# Nanobody variants against a ribosomal protein eL8/eL30/eS12/Gadd45 domain-containing protein

Target sequence: MQNKQKTLNLLGLAQKAGKLATGFDAVKISLSKNQAKLIFIGNDVSQNTKDKLNFLIRKKDVKLVDTFSSAEITQALGKERKLVSVTDSGFSKAMIKNLNEGV

Starting nanobody and first reference, numbered sequentially: EVQLVESGGGLVQPGGSLTLSCAASGFFFSYFNMAWYRQAPGKKRELVAGVRKDGSTTYMDSVKGRFTISRDNAKNSVYLQMNSLRAEDTAVYYCAASRNVQFSPSFAYWGQGTLVTVSS

Predicted structure:
């Protein structure tokens, strides 16, 4: 539980540092430029959104987090967001470490 | 285009052993975390064991010490060695492939399942 909140706090910091691409089009661009390191997707998004993302990343070396609802992501970012990519390896590694330790 | 094909299920006596295999195609296997889930009649599908692309593993508590998950990236395959089988291990076992950092059914590709029955 605490590790989930640490991850959300890091997501907020990554936004302040300009290290997020938000929304499907920006995430798609970040993937095409090999800048996306870690993708957050709300666990409550539509099946169509899940299918589009899953297809997009099937041949990309990127990791996915679906631990959080769209509401939790939105609250962490202060803006309505259900899909973001982290484009900084330092933030990404720290977030992954927190999530793996919290399991 | 994406396929996960399980094999190795069958009928086995309590205390016996089985090896499940899953052959994968249609994606870059080395980029994916692989897992075995199971579903008994009337129950929710549950994670049994997972192996990440870096080789790290996780197991549900009731199978620790009895089951071993492994992967062979050269053969695009994942395996589940099941020892000391018990009646409660009876279920359909599913292979899953996912990019998710944590094992979650939401963004996984799935196989068709292979039935394991543990009965005297």
């Amino acid at each position: 539980m605490q590790n989930k909140q640490k991850t959300l706090n890091l997501l907020g910091l990554a936004q302040k540092a300009g290290k997020l691409a938000t929304g499907f089009d920006a995430v798609k661009i970040s993937l095409s430029k090999n800048q996306a390191k870690l993708i957050f997707i709300g666990n409550d998004v539509s099946q169509n959104t899940k299918d589009k993302l899953n297809f997009l990343i099937r041949k990309k070396d990127v990791k996915l987090v679906d631990t959080f609802s769209s509401a939790e992501i939105t609250q962490a970012l202060g803006k309505e967001r259900k899909l973001v990519s982290v484009t900084d390896s330092g933030f990404s590694k720290a977030m992954i470490k927190n999530l793996n330790e919290g399991v | 285009e994406v396929q996960l094909v399980e094999s190795g299920g069958g009928l086995v006596q309590p205390g016996g052993s089985l090896t499940l295999s899953c052959a994968a195609s249609g994606f870059f296997f080395s980029y994916f975390n692989m897992a075995w889930y199971r579903q008994a009649p009337g129950k929710k599908r549950e994670l049994v064991a997972g192996v990440r692309k870096d080789g790290s593993t996780t197991y549900m508590d009731s199978v620790k010490g009895r089951f071993t998950i492994s992967r062979d990236n050269a053969k695009n395959s994942v395996y589940l060695q099941m020892n000391s089988l018990r009646a409660e291990d009876t279920a359909v076992y599913y292979c899953a492939a996912s990019r998710n950092v944590q094992f979650s059914p939401s963004f996984a590709y799935w196989g068709q399942g292979t039935l394991v029955t543990v009965s005297s």

All structures and effects on binding were computational predictions, not measurements.

## 1. F to N at position 28

The binder's F28, in CDR1, rested against K59 in a target loop. In terms of predicted binding, F to N was neither a gain nor a loss, and the reference was kept. N28 only grazed target R58. Binder R99 gained a hydrogen bond to the R58 backbone, while F32 and Y109 lost their packing against target R58 and N54, respectively. The ring at position 28 appeared dispensable.

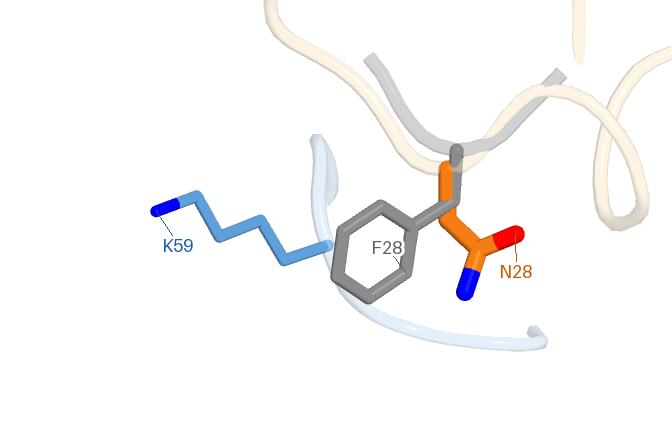
F to N at position 28 beside target K59, with the old side chain gray, the new one orange and the target blue. The close-ups each come from a single predicted structure, whose polar contacts are dashed; a bond that most other predictions lack is treated as absent in the text.

## 2. S to R at position 104

In CDR3, S104 made only glancing contact with target D66. With arginine in its place, the binder was predicted to outperform the reference, and the mutation was carried forward. R104 lay against target D66 and T67 and formed a salt bridge with D66. Pairing a long, positive side chain with this carboxylate probably explained the gain, although several contacts elsewhere also shifted.

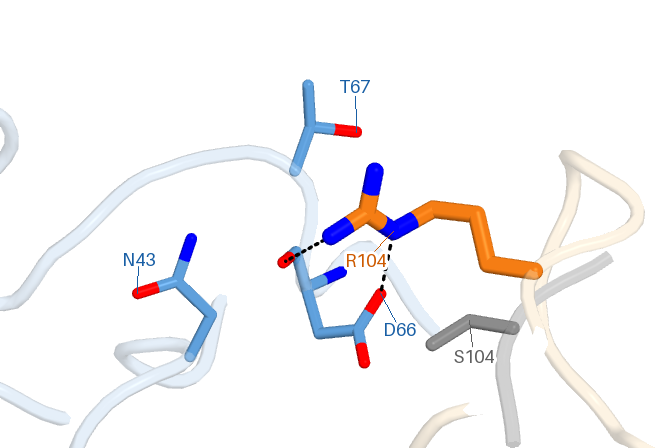
S to R at position 104, with target N43, D66 and T67.

## 3. R to Q at position 99

The binder's R99, in CDR3, hydrogen-bonded to the backbone of target I57, R58 and K60, leaned on I57, and paired backbone to backbone with L64. The glutamine mutant's predicted affinity sank far below that of the reference, and it was set aside. The mutant could not be placed reliably on the target, so no contacts were available to explain the drop.

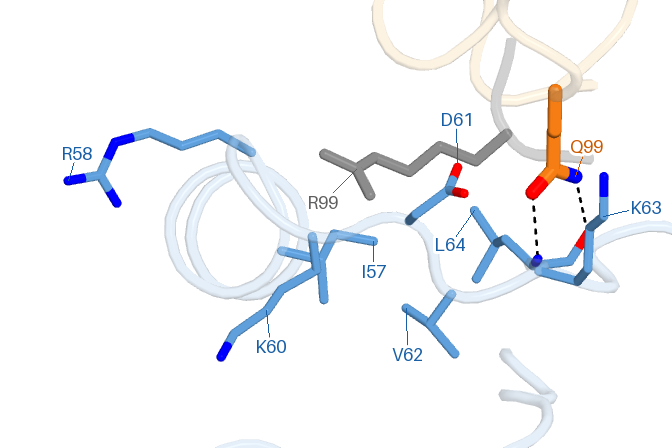
R to Q at position 99, with target I57, R58 and K60 through L64.

## 4. N to M at position 100

N100, in CDR3, made a hydrogen bond to target D66. Calculations indicated that methionine there disfavored complex formation, so asparagine stayed. M100 stretched along target L64, V65 and D66 without that bond. Binder F32 regained target R58, while F107 lost target L53. The added nonpolar contact apparently did not repay depriving the carboxylate of a hydrogen-bond donor.

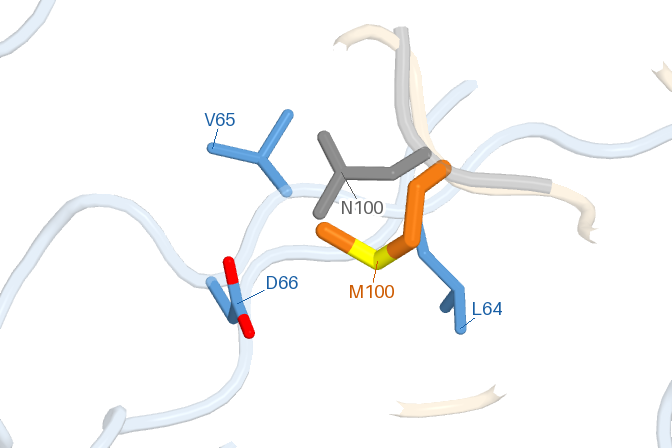
N to M at position 100, with target L64, V65 and D66.

## 5. F to T at position 28

The reference still carried F28 against target K59. Set against it, the threonine mutant was predicted to bind more strongly, and it became the new reference. T28 formed a main-chain hydrogen bond with the backbone of target R58. Binder F27 and F32 settled against R58, and Y109 bonded to the backbone of target N54, although R99 and Q102 each gave up a contact. The small, branched threonine may have favored a CDR1 conformation that fitted the end of the target helix.

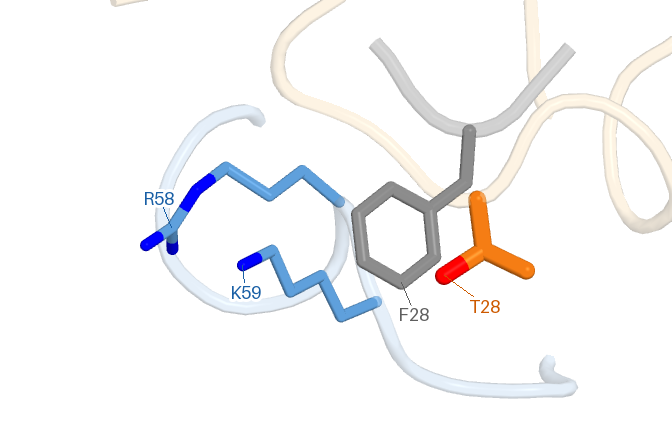
F to T at position 28, with target R58 and K59.

## 6. G to R at position 26

G26, in CDR1, lay at the fringe of target R58 and K59. For modelled binding, G to R was neither an advance nor a setback, and glycine was retained. R26 found no lasting partner. Binder F27, T28 and F32 lost their contacts with R58, while R99 regained a bond to its backbone. These changes did not readily explain the even result.

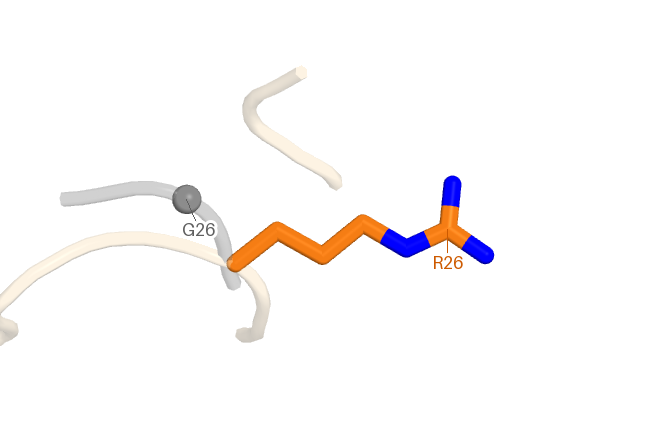
G to R at position 26, with no target residue near enough to be drawn.

## 7. N to I at position 100

The binder's N100 still hydrogen-bonded to target D66. With isoleucine in its place, the binder was predicted to underperform the reference by a wide margin, and the mutation was dropped. I100 touched target L64 and D66 without the hydrogen bond, and binder Q102 lost its bond to target T67. As with methionine, a nonpolar group seemed ill suited to the carboxylate. Branching close to the backbone may also have disturbed the loop.

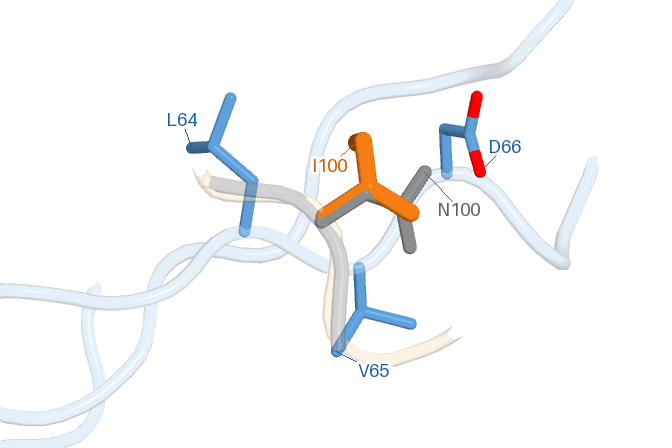
N to I at position 100, with target L64, V65 and D66.

## 8. K to Y at position 53

K53, in CDR2, formed a salt bridge with target D61 but also sat near the positive target K63. The tyrosine mutant's computed affinity stayed about level with the reference, which was kept. Y53 gave up the salt bridge and rested against K63. Binder R99 now lay near K63 and lost its bond to the target I57 backbone. New packing and relief of repulsion at position 53 plausibly offset these costs.

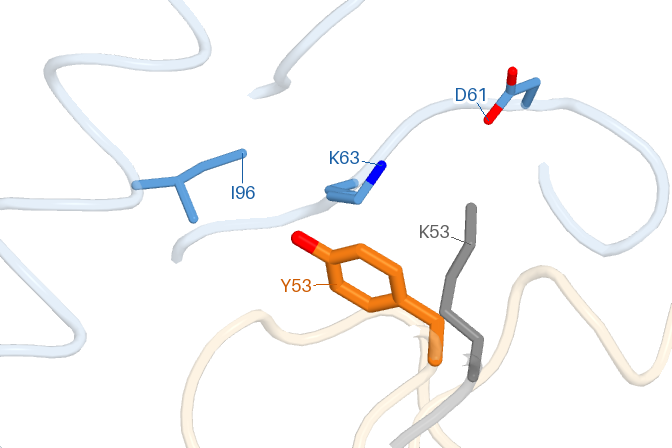
K to Y at position 53, with target D61, K63 and I96.

## 9. F to W at position 32

The ring of F32, in CDR1, lay against target R58. Calculations indicated that tryptophan there made complex formation less favorable, and it was not adopted. W32 kept the packing and added a hydrogen bond to the R58 backbone, so the contacts did not account for the loss. The larger ring may have been harder to accommodate.

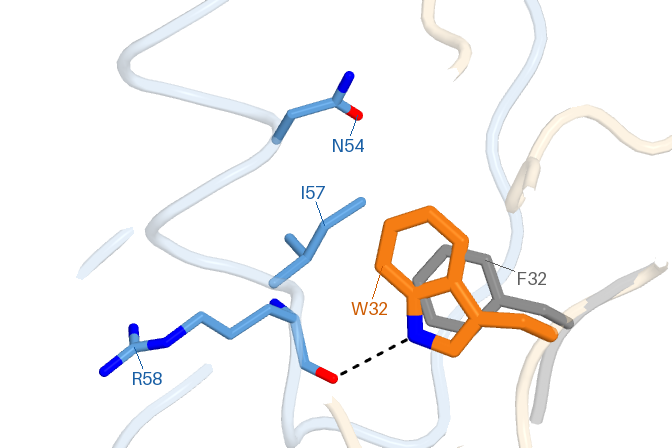
F to W at position 32, with target N54, I57 and R58.

## 10. F to V at position 107

F107, in CDR3, nestled among target I41, K50, L64 and D66. Compared with the reference, the valine mutant was predicted to bind far more weakly, and it was rejected. V107 made no persistent contact with the target. Although binder A108 now touched target N54, R99 lost its packing with target I57 and its backbone bond with L64, and R104 lost its salt bridge. Valine was probably too short to reach a largely hydrophobic patch that anchored the whole loop.

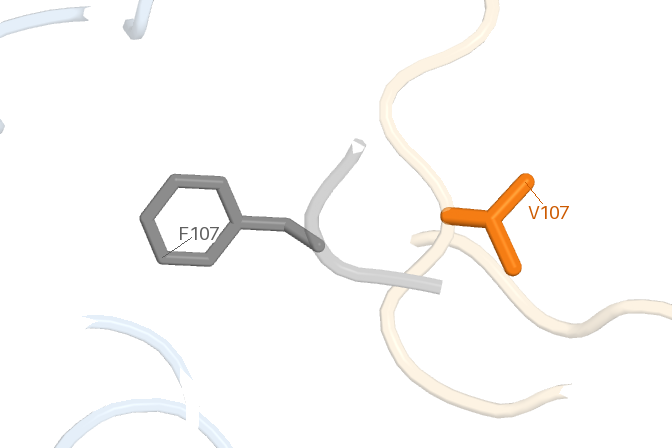
F to V at position 107, with the old binder laid onto the new pose and no target residue near enough to be drawn.

## 11. S to L at position 106

The binder's S106, also in CDR3, hydrogen-bonded to target D66. In terms of predicted binding, S to L was a step backward, so serine remained. L106 touched target N43, K50 and D66, but its side chain could not donate a hydrogen bond. The result echoed position 100, suggesting that polar partners suited D66 better than added hydrocarbon did.

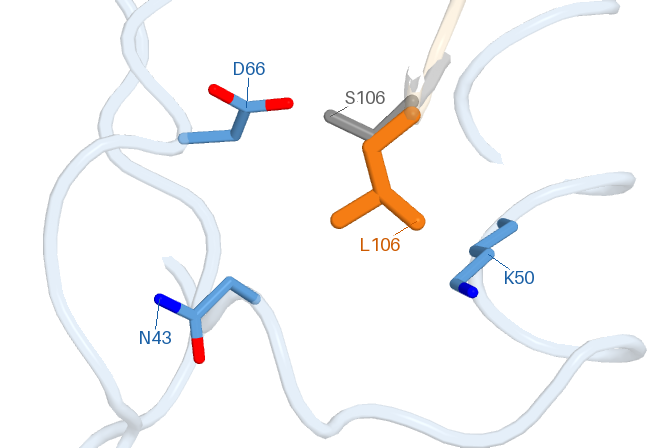
S to L at position 106, with target N43, K50 and D66.

## 12. Y to R at position 31

Y31, in CDR1, spanned target loop residues K59, K60 and D61. With arginine in its place, the binder was expected to underperform the reference, and tyrosine was kept. R31 touched only D61 and formed no salt bridge, while binder R104 gained packing against target D66. The broad ring probably covered this loop better than a flexible cation, which the neighboring lysines may also have repelled.

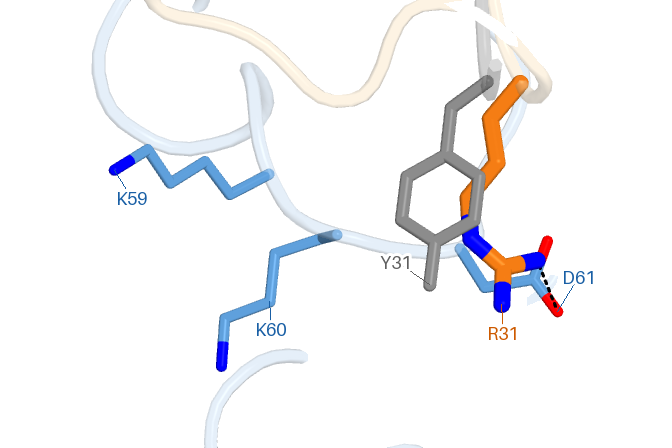
Y to R at position 31, with target K59, K60 and D61.

## 13. F to Y at position 32

The binder's F32 still rested against target R58. The tyrosine mutant's predicted affinity remained roughly level with the reference, and the mutation was not taken forward. Y32 made the same contact with R58. Its hydroxyl gained no bonding partner on the target and apparently added nothing.

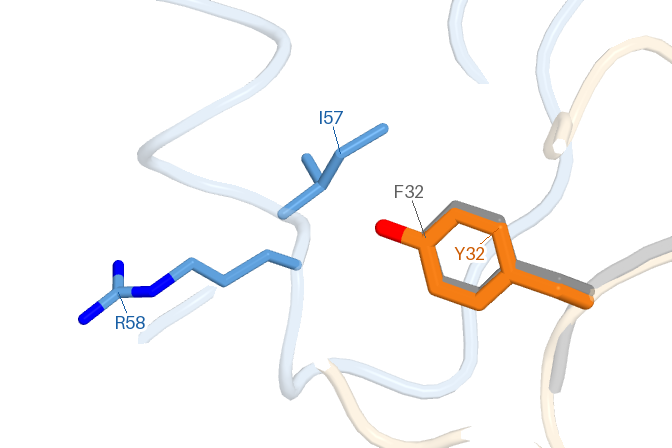
F to Y at position 32, with target I57 and R58.

## 14. R to Q at position 99

In the current reference, R99 hydrogen-bonded to the backbone of target I57, K60 and V62, touched I57 and V62, and paired with the L64 main chain. Calculations indicated that glutamine there favored complex formation, and this mutant became the reference. Q99 kept all but the V62 contacts, and the backbone of binder G26 gained a hydrogen bond to target R58.

A neutral amide may have satisfied the target backbone without bringing positive charge into a lysine-rich region. Yet the same mutation had fared far worse in mutant 3, when position 28 held phenylalanine. Its benefit therefore seemed to depend on T28, perhaps through a better-seated CDR1.

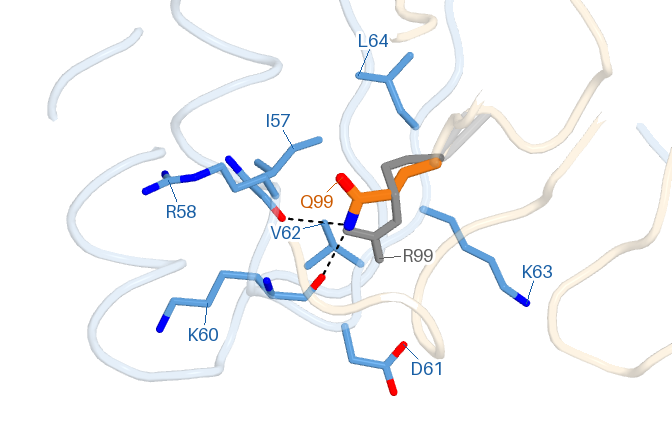
R to Q at position 99, with target I57, R58 and K60 through L64.

## 15. R to H at position 52

R52, in CDR2, had no sustained contact with the target. Against the reference, the histidine mutant was predicted to be about equivalent, and arginine stayed. H52 did not engage the target either, which probably explained why the exchange mattered so little.

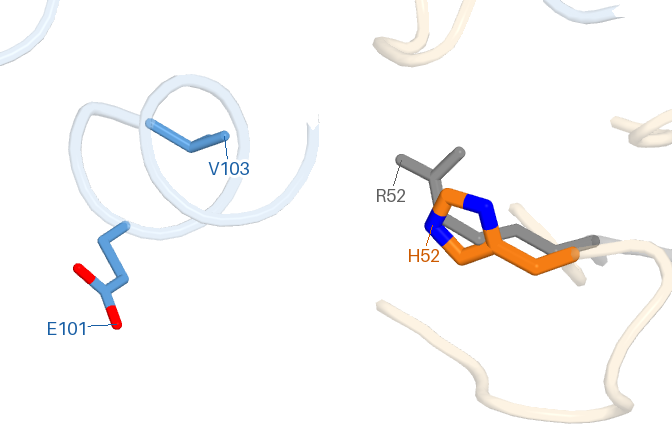
R to H at position 52, with target E101 and V103.

## 16. F to Y at position 32

In the reference carrying Q99, F32 continued to lean on target R58. In terms of computed binding, F to Y was a step backward, and phenylalanine was retained. Y32 still touched R58, but the backbones of binder G26 and F107 lost their hydrogen bonds to target R58 and N54, respectively. The hydroxyl tolerated in mutant 13 may have interfered with the fit that accompanied Q99.

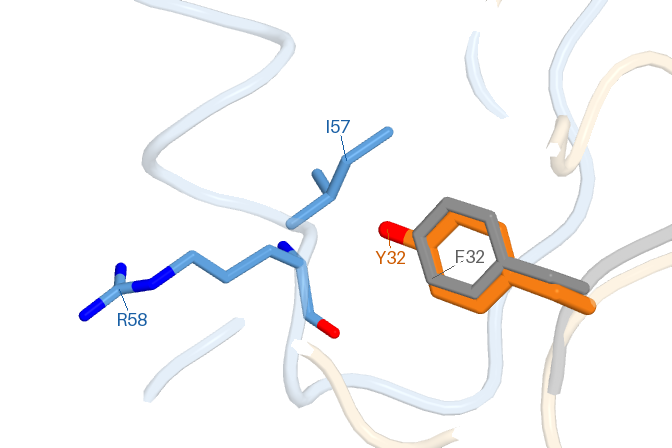
F to Y at position 32, with target I57 and R58.

## What the predictions favored

The best design was mutant 14, which combined F to T at position 28, R to Q at position 99 and S to R at position 104. It was predicted to bind far better than the starting nanobody, through a confidently modelled interface.

Final sequence: EVQLVESGGGLVQPGGSLTLSCAASGFTFSYFNMAWYRQAPGKKRELVAGVRKDGSTTYMDSVKGRFTISRDNAKNSVYLQMNSLRAEDTAVYYCAASQNVQFRPSFAYWGQGTLVTVSS

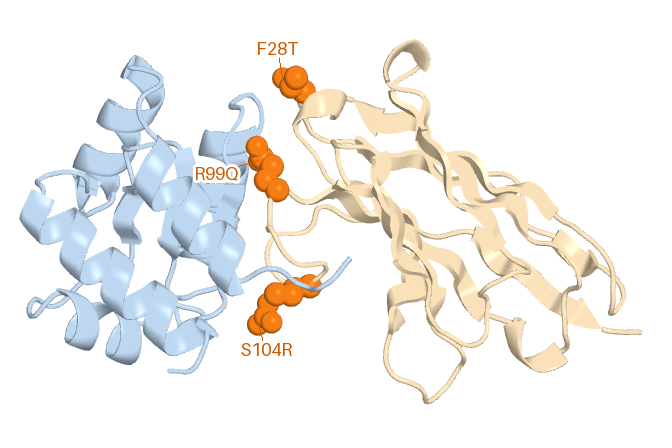
The final complex, with the target pale blue, the binder pale orange and the side chains that differ from the start as orange spheres.

CDR3 carried much of the interface. The predictions favored a large aromatic residue at binder position 107, set against target I41, K50, L53, N54 and L64. Around target D66 they favored the hydrogen-bond donors N100 and S106 and the positive R104. Binder Q99 and V101 paired with the backbone of target L64, and Q102 bonded to target T67.

CDR1 gathered around target R58 and the loop after it. Here the preferred residues were threonine at position 28, tyrosine at 31 and phenylalanine at 32. In CDR2, positions 52 and 53 tolerated the replacements tried.

The predictions argued against nonpolar side chains at positions 100 and 106, a small one at 107, arginine at 31 and a larger ring at 32. Glutamine was preferred at position 99 only with T28 present, so the two were best kept together.